# Reviewing a minibinder for the Nocardioides DUF2087 protein

The binder covers an arginine-rich surface of helices, loops and a short stretch of strand on the DUF2087 domain-containing protein from Nocardioides. The structures and outcomes described here are computational predictions, not measurements, and experiments would have to confirm them.

Target sequence: MTRHRDFKRLVRARMARTGEPYTVARAAIEQQAPPSGTPSPGSADQTAYDAARRDQLRLVGRLFTDGRLAQIPAKRKTRAAALLEVLSRFEPGRIYTEAQVNEILLSVHEDFAYLRRELVNYRYLERADGRYRVVEQVPTRAPIERQEIPDWEAFWLPAFLEGRAGAESVAGPLGGSAVR

Starting binder: GLSPAERRELRRMLRRLRRIAERGDAEAFYDYKEAIQKRFDGNSAALDIIDAAVRIFLEILSQ

In silico complex, binder last:
Amino acid sequence: MTRHRDFKRLVRARMARTGEPYTVARAAIEQQAPPSGTPSPGSADQTAYDAARRDQLRLVGRLFTDGRLAQIPAKRKTRAAALLEVLSRFEPGRIYTEAQVNEILLSVHEDFAYLRRELVNYRYLERADGRYRVVEQVPTRAPIERQEIPDWEAFWLPAFLEGRAGAESVAGPLGGSAVR
Amino acid sequence: GLSPAERRELRRMLRRLRRIAERGDAEAFYDYKEAIQKRFDGNSAALDIIDAAVRIFLEILSQ
């Protein structure tokens, strides 16, 4: 079958066309050609992946409209899920000024400074000397932190950090609501 | 860049944040951390100090 490279291109193309977050666009494409549809009993990793993906899709589908958050979630776990979707707009390995980060985040919500601080607080972005970058490794989570982190982080973030080494950086929230 | 007044204010706020961590009040800890970060937003030196302190205090909170 066509490989994971083709699948990622399809997801990015849909994101560009629809303005959907990555997880929503991915789910729509996976529904069209799911590898198994149901986790096998002997595949604990696949079962956990599917559950985490389903939870993420449910949360993200409620939170985003046309690539924007109506409200930044008050519950920390829900907010972390939204932050993972926001993180997909950044390119791993790239250094950003604060103004560049603010501009990306303003496309998500008016309170971009709060989103920026929360991205650093959840250790998805790191800040040094007024510059920002996507973290280079999946953050280590203390037990108290894990209660406030969606399971989806463990499945999505490693792949994001690796896949962003190439040219498939954020195709963005450009879909049908792209700014002219 | 912190002025002497800003350094004193930040020190007081971080002491309070530490006390919150010591009593194990996670919700108050995250709320007050956000207040400190908002107060010094735009000041990279202050934010670096806050980030370092928060890492330490999170260990206290998790005990």

Residues numbered up to 63 below are the binder's, and higher numbers are the target's. The binder makes contact through its second and third helices and the loop between them. Each trial mutates the working design, the best so far.

## Trial 1: alanine in place of Lys33, serine in place of Gln37

Lys33, on the second helix, lies near the like charge of target Arg76, and Gln37 hydrogen-bonds to Asn121. The variant scores far below the working design and has no reliable pose. Serine may be too short to reach Asn121.

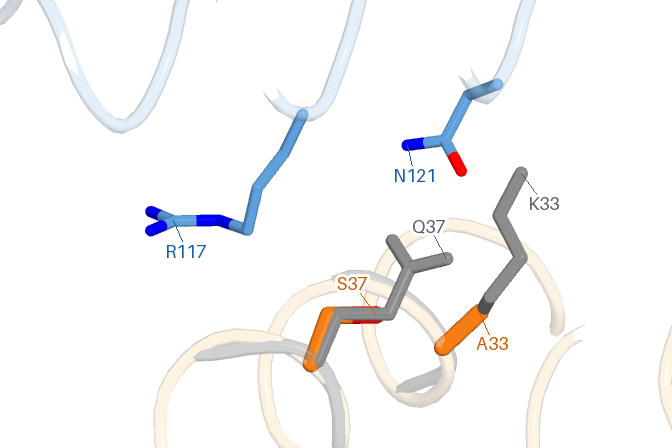
Ala33 and Ser37 overlaid on the earlier pose near Arg117 and Asn121, with old side chains gray, new ones orange and target residues blue. Only one of the repeated predictions is pictured each time, with dashes for its possible hydrogen bonds; a bond that most other predictions lack is treated as absent in the text.

## Trial 2: glutamine in place of Leu61, aspartate in place of Ser62

Both original residues rest against target Ile144 at the end of the third helix. This pair scores below the working design. Its placement is uncertain, but an amide and an acid plausibly make poor neighbors for isoleucine.

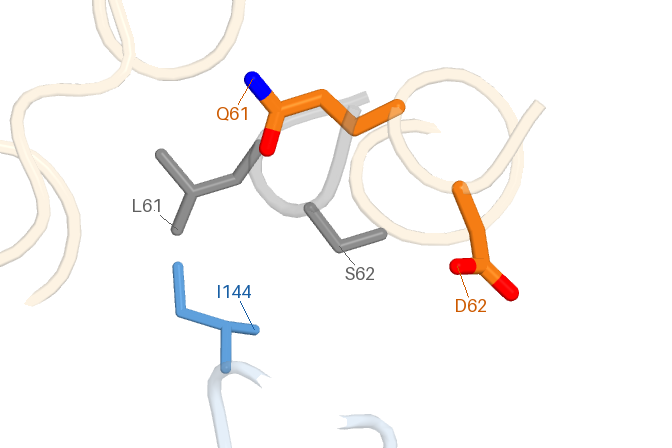
Gln61 and Asp62 overlaid on the earlier pose beside target Ile144.

## Trial 3: leucine in place of Lys33, glutamate in place of Lys38

Lys33 sits near target Arg76, while Lys38 grazes Arg117. The score falls far below the working design's. Removing positive charge near arginines might be expected to help, and there is no dependable pose to explain the loss.

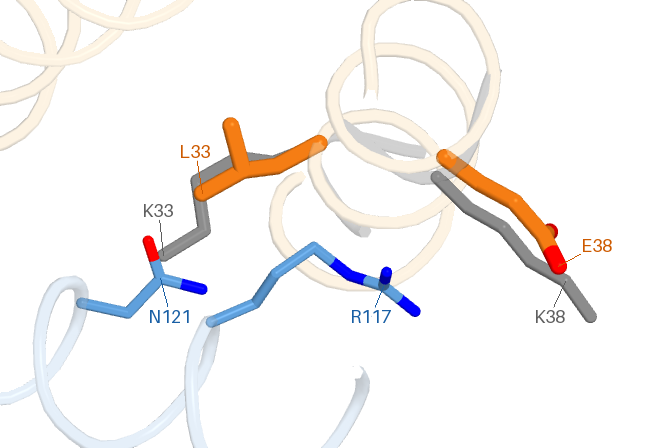
Leu33 and Glu38 with target Arg117 and Asn121.

## Trial 4: isoleucine in place of Ala26, methionine in place of Leu47

Ala26, on the second helix, scarcely reaches target Ile144. Leu47, on the third, lies against Arg127 and hydrogen-bonds to it through its backbone. The result scores far above the working design, and both mutations are kept.

Ile26 now packs against Ile144, and Met47 adds Arg117 while retaining both Arg127 contacts. Elsewhere, Glu27 gains a salt bridge to Arg76, and Asp48 a hydrogen bond to the Asp129 backbone. Fuller packing probably helps, though neither mutation can be credited alone.

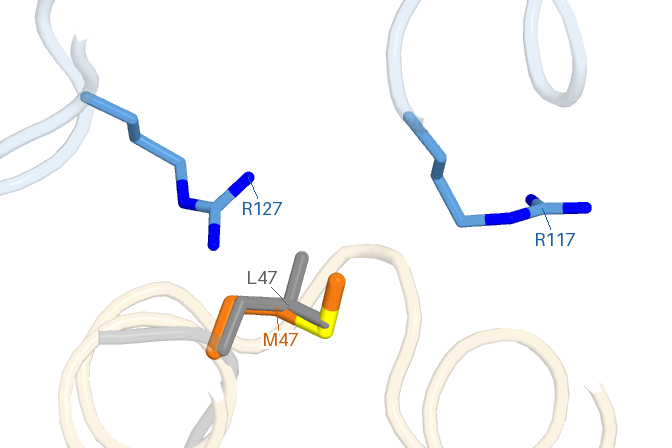
Met47 with target Arg117 and Arg127, the old binder overlaid on the new pose.

## Trial 5: arginine in place of Lys33, glutamate in place of Arg55

Lys33 now brushes target Glu118 and Asn121, and Arg55 presses against the similarly charged Arg123. Scoring above the working design, this variant replaces it.

Arg33 packs against Asn121, though close to Arg76, and Glu55 has no stable contact in this model. Better packing or reduced repulsion may outweigh the loss of the Glu27–Arg76, Met47–Arg117 and Ser62–Ile144 contacts.

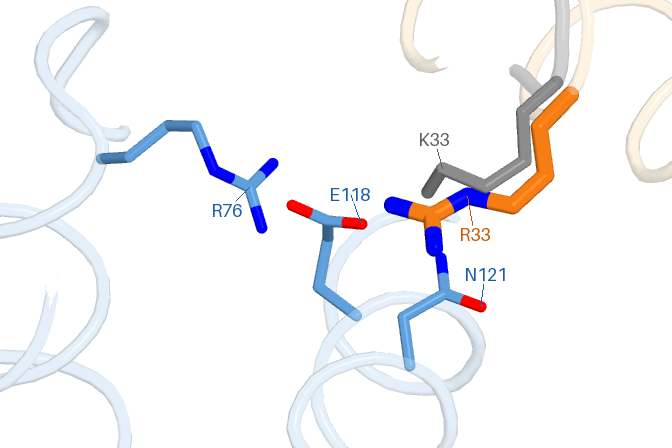
Arg33 with target Arg76, Glu118 and Asn121.

## Trial 6: aspartate in place of Glu27, lysine in place of Val54

Neither original residue touches the target consistently. The pair scores far below the working design. Asp27 forms a salt bridge with Arg76 but approaches acidic Glu148, while Lys54 meets Arg123 and the Val120 backbone. The binder shifts and loses the Gln37–Asn121 hydrogen bond, which may cost more than the new contacts provide.

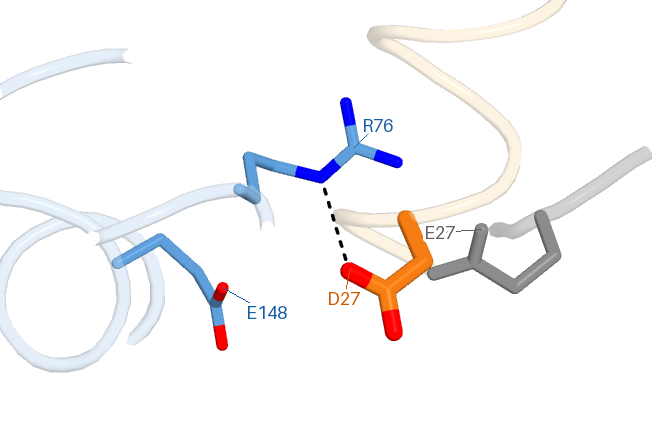
Asp27 with target Arg76 and Glu148.

## Trial 7: tryptophan in place of Tyr30, serine in place of Arg33

Tyr30 leans on target Arg76, and Arg33 on Asn121. These mutations score below the working design. Trp30 reaches both target residues, but Ser33 only skims Asn121, so the larger ring may not make up for the missing arginine.

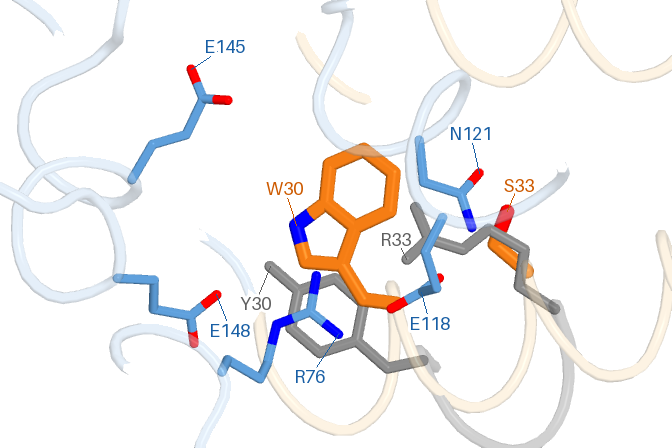
Trp30 and Ser33 with target Arg76, Glu118, Asn121, Glu145 and Glu148.

## Trial 8: serine in place of Asp41, asparagine in place of Asp51

Asp41, in the loop, forms salt bridges with target Arg116 and Arg117, as Asp51 does with Arg127. The neutral pair scores far below the working design and cannot be placed reliably. Losing the charges behind those bridges is the likely cause.

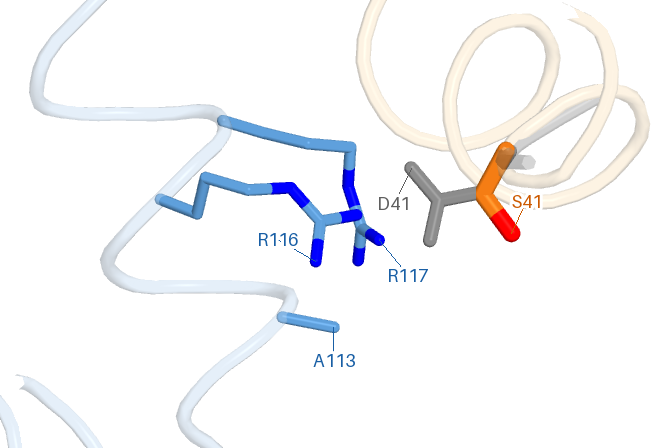
Ser41 overlaid on the earlier pose near target Ala113, Arg116 and Arg117.

## Trial 9: phenylalanine in place of Arg33, tyrosine in place of Gln37

Arg33 and Gln37 both engage target Asn121. With two aromatics there, the binder scores far below the working design. No trustworthy pose emerges, but bulky rings may fit this polar spot poorly.

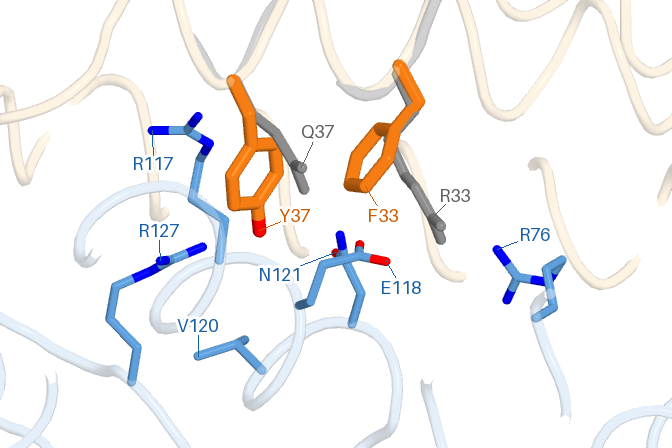
Phe33 and Tyr37 overlaid on the earlier pose among target residues including Arg117 and Asn121.

## Trial 10: tyrosine in place of Lys38, lysine in place of Val54

Lys38 grazes target Arg117, and Val54 has no regular partner. The combination scores above the working design and is carried forward.

Tyr38 still only grazes Arg117, while Lys54 hydrogen-bonds to Asn121. Asp41 gains packing against Arg117, and Leu58 against Glu145. The new bond may help, but Lys54 also appears in trial 6, so any benefit seems to depend on the accompanying mutation and pose.

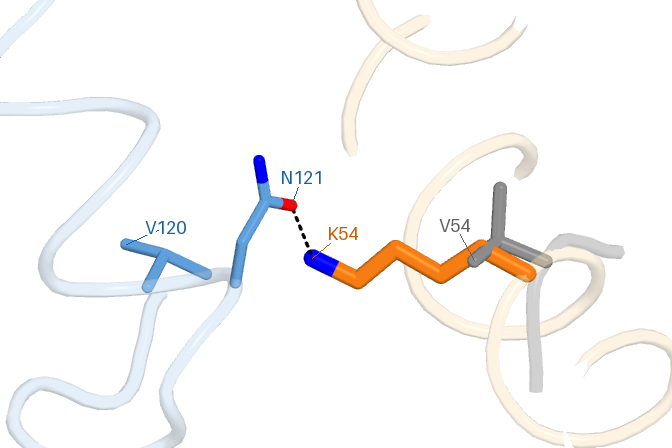
Lys54 with target Val120 and Asn121.

## Trial 11: glutamine in place of both Arg33 and Leu61

Arg33 lies against target Asn121, and Leu61 against Ile144. This variant scores far below the working design, with its pose unresolved. Glutamine is shorter than arginine and more polar than leucine, so packing could suffer at both sites.

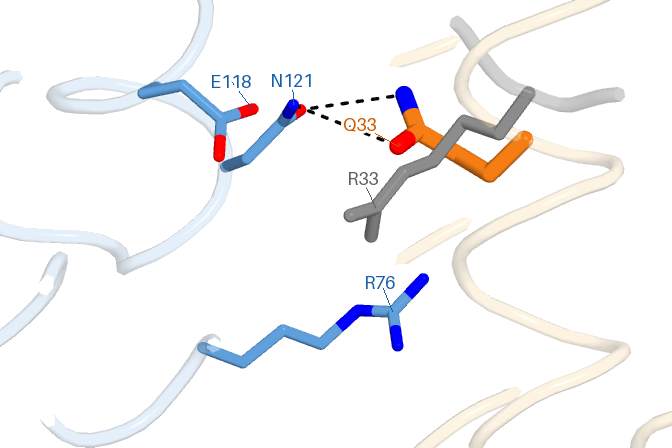
Gln33 with target Arg76, Glu118 and Asn121.

## Trial 12: leucine in place of Tyr38, isoleucine in place of Leu58

Tyr38 lightly touches target Arg117, and Leu58 rests on Glu145. The score drops far below the working design's. The replacements make much the same contacts, so the cost seems indirect: despite new bonds elsewhere, the Glu34–Arg117 salt bridge and the Met47–Arg127 and Lys54–Asn121 hydrogen bonds disappear.

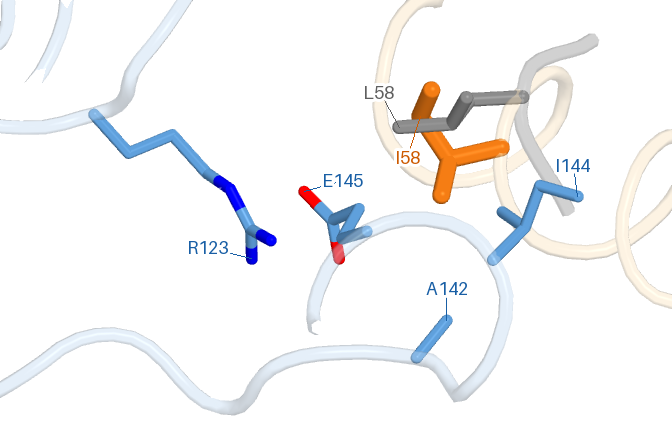
Ile58 with target Arg123, Ala142, Ile144 and Glu145.

## Trial 13: aspartate in place of Gln37, leucine in place of Met47

Gln37 hydrogen-bonds to target Asn121, and Met47 holds Arg127. Together the mutations score far below the working design. Asp37 keeps the Asn121 bond and touches Arg117, while Leu47 meets Arg127 without the backbone bond. The Glu34–Arg117 and Asp48–Arg127 salt bridges also vanish, which may explain the drop.

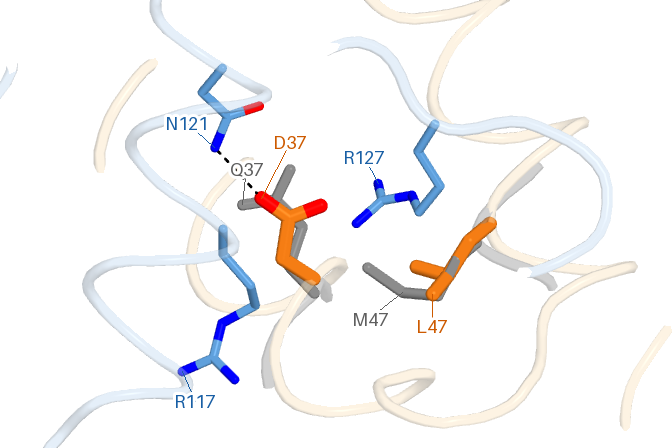
Asp37 and Leu47 with target Arg117, Asn121 and Arg127.

## Trial 14: lysine in place of Asp41, asparagine in place of Asp51

Asp41 pairs with target Arg116 and Arg117, and Asp51 with Arg127. The variant scores far below the working design and finds no convincing pose. Lysine probably adds repulsion, although trial 8 suggests that losing both acids is damaging enough.

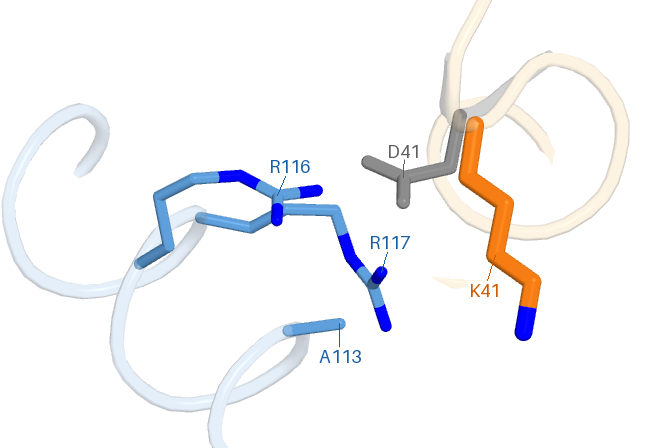
Lys41 overlaid on the earlier pose near target Ala113, Arg116 and Arg117.

## Trial 15: glutamine in place of Met47, tryptophan in place of Ser62

Met47 sits against target Arg127, and Ser62 is back on Ile144. The outcome is a score far below the working design's. The binder shifts, with Trp62 on a different patch that includes Ile95 and Tyr132. Gln47 has no lasting contact and Glu34 loses Tyr114 and Arg117, so the new patch appears a poor exchange.

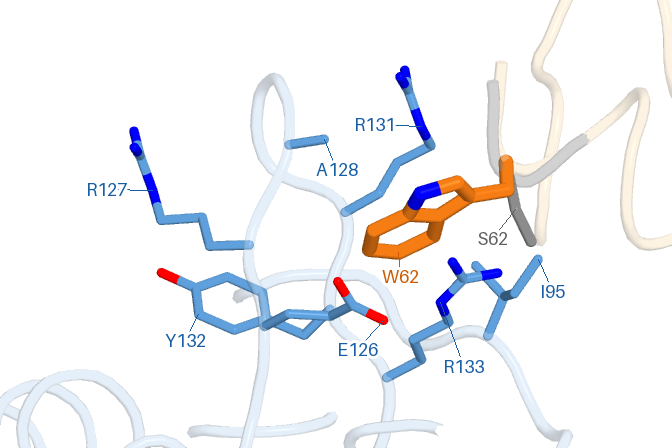
Trp62 with target residues including Ile95, Arg131 and Tyr132, the old binder overlaid on the new pose.

## Trial 16: arginine in place of Ser44, phenylalanine in place of Leu58

Ser44 hydrogen-bonds to the backbone of target Gly130, and Leu58 contacts Glu145. The larger side chains score far below the working design. Crowding is plausible, but the pose is too uncertain to show it.

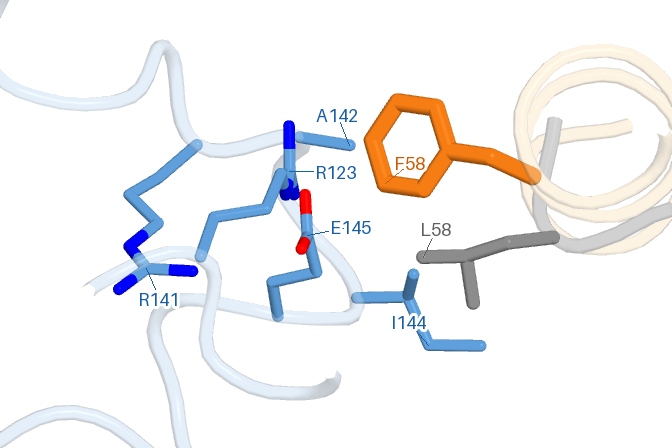
Phe58 overlaid on the earlier pose among target residues including Arg123, Ile144 and Glu145.

## Trial 17: glutamine in place of Arg33, leucine in place of Met47

Arg33 contacts target Asn121, and Met47 contacts Arg127. This pair scores far below the working design, without a reliable placement. Both replacements have less reach, which may loosen the packing.

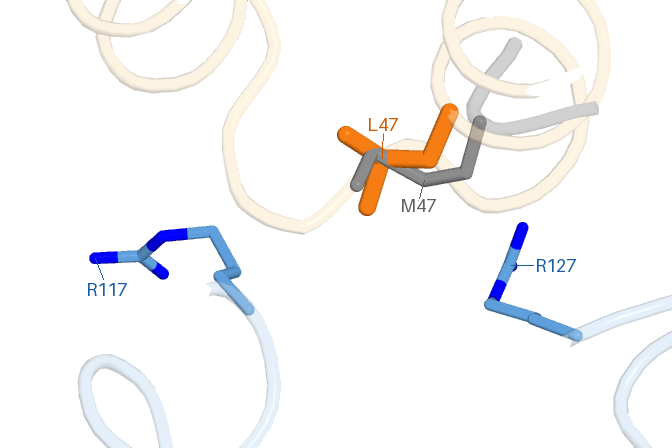
Leu47 with target Arg117 and Arg127.

## Trial 18: arginine in place of Gln37, isoleucine in place of Asp48

Gln37 bonds to target Asn121, and Asp48 to Arg127 and the Asp129 backbone. The binder scores far below the working design and has no clear pose. Isoleucine cannot make aspartate's polar contacts, and arginine may be repelled by this basic surface.

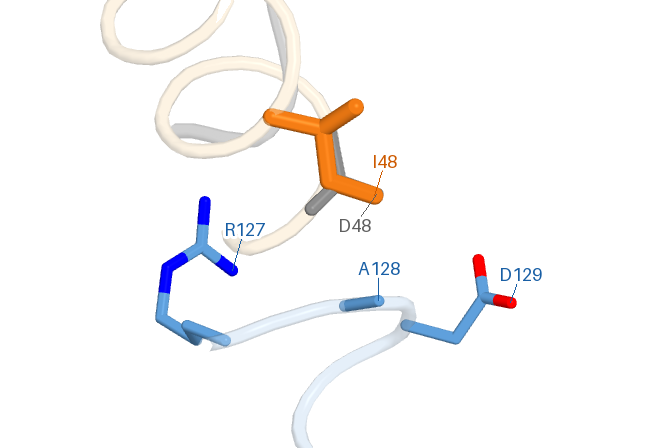
Ile48 overlaid on the earlier pose near target Arg127, Ala128 and Asp129.

## The resulting design and what the target wants

The best design comes from trial 10 and carries Ile26, Arg33, Tyr38, Met47, Lys54 and Glu55. It scores far above the start, with a confidently predicted interface.

Final binder: GLSPAERRELRRMLRRLRRIAERGDIEAFYDYREAIQYRFDGNSAAMDIIDAAKEIFLEILSQ

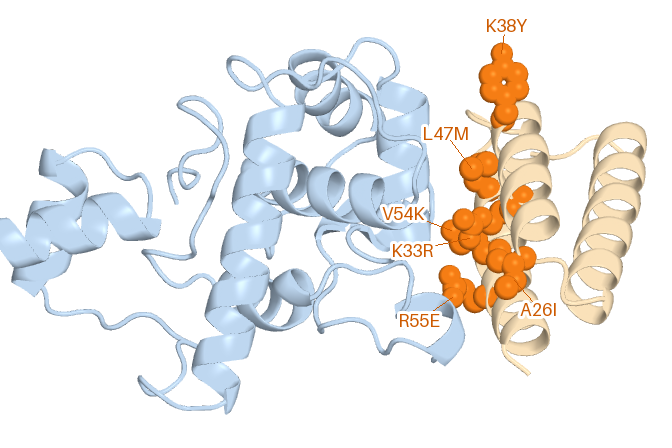
The final complex, with the target pale blue, the binder pale orange and side chains that differ from the start as orange spheres.

The predictions favor binder acids facing the target's arginines: Glu34 at Arg117, Asp41 at Arg116 and Arg117, Asp48 and Asp51 at Arg127, and, in the final model, Glu55 at Arg123. Around target Asn121 they favor the long polar side chains of Arg33, Gln37 and Lys54. Packing comes from Ile26 and Leu61 on Ile144, Met47 on Arg127, Tyr30 on Arg76 and Leu58 on Glu145, while positions 44 and 62 stay small.

They disfavor removing the acids at 41 and 51 together, small or aromatic pairs at 33 and 37, and polar replacements for Leu61. Extra contacts that come with a shifted pose also fare poorly. Because every trial changes two residues, each preference for a single position remains an inference.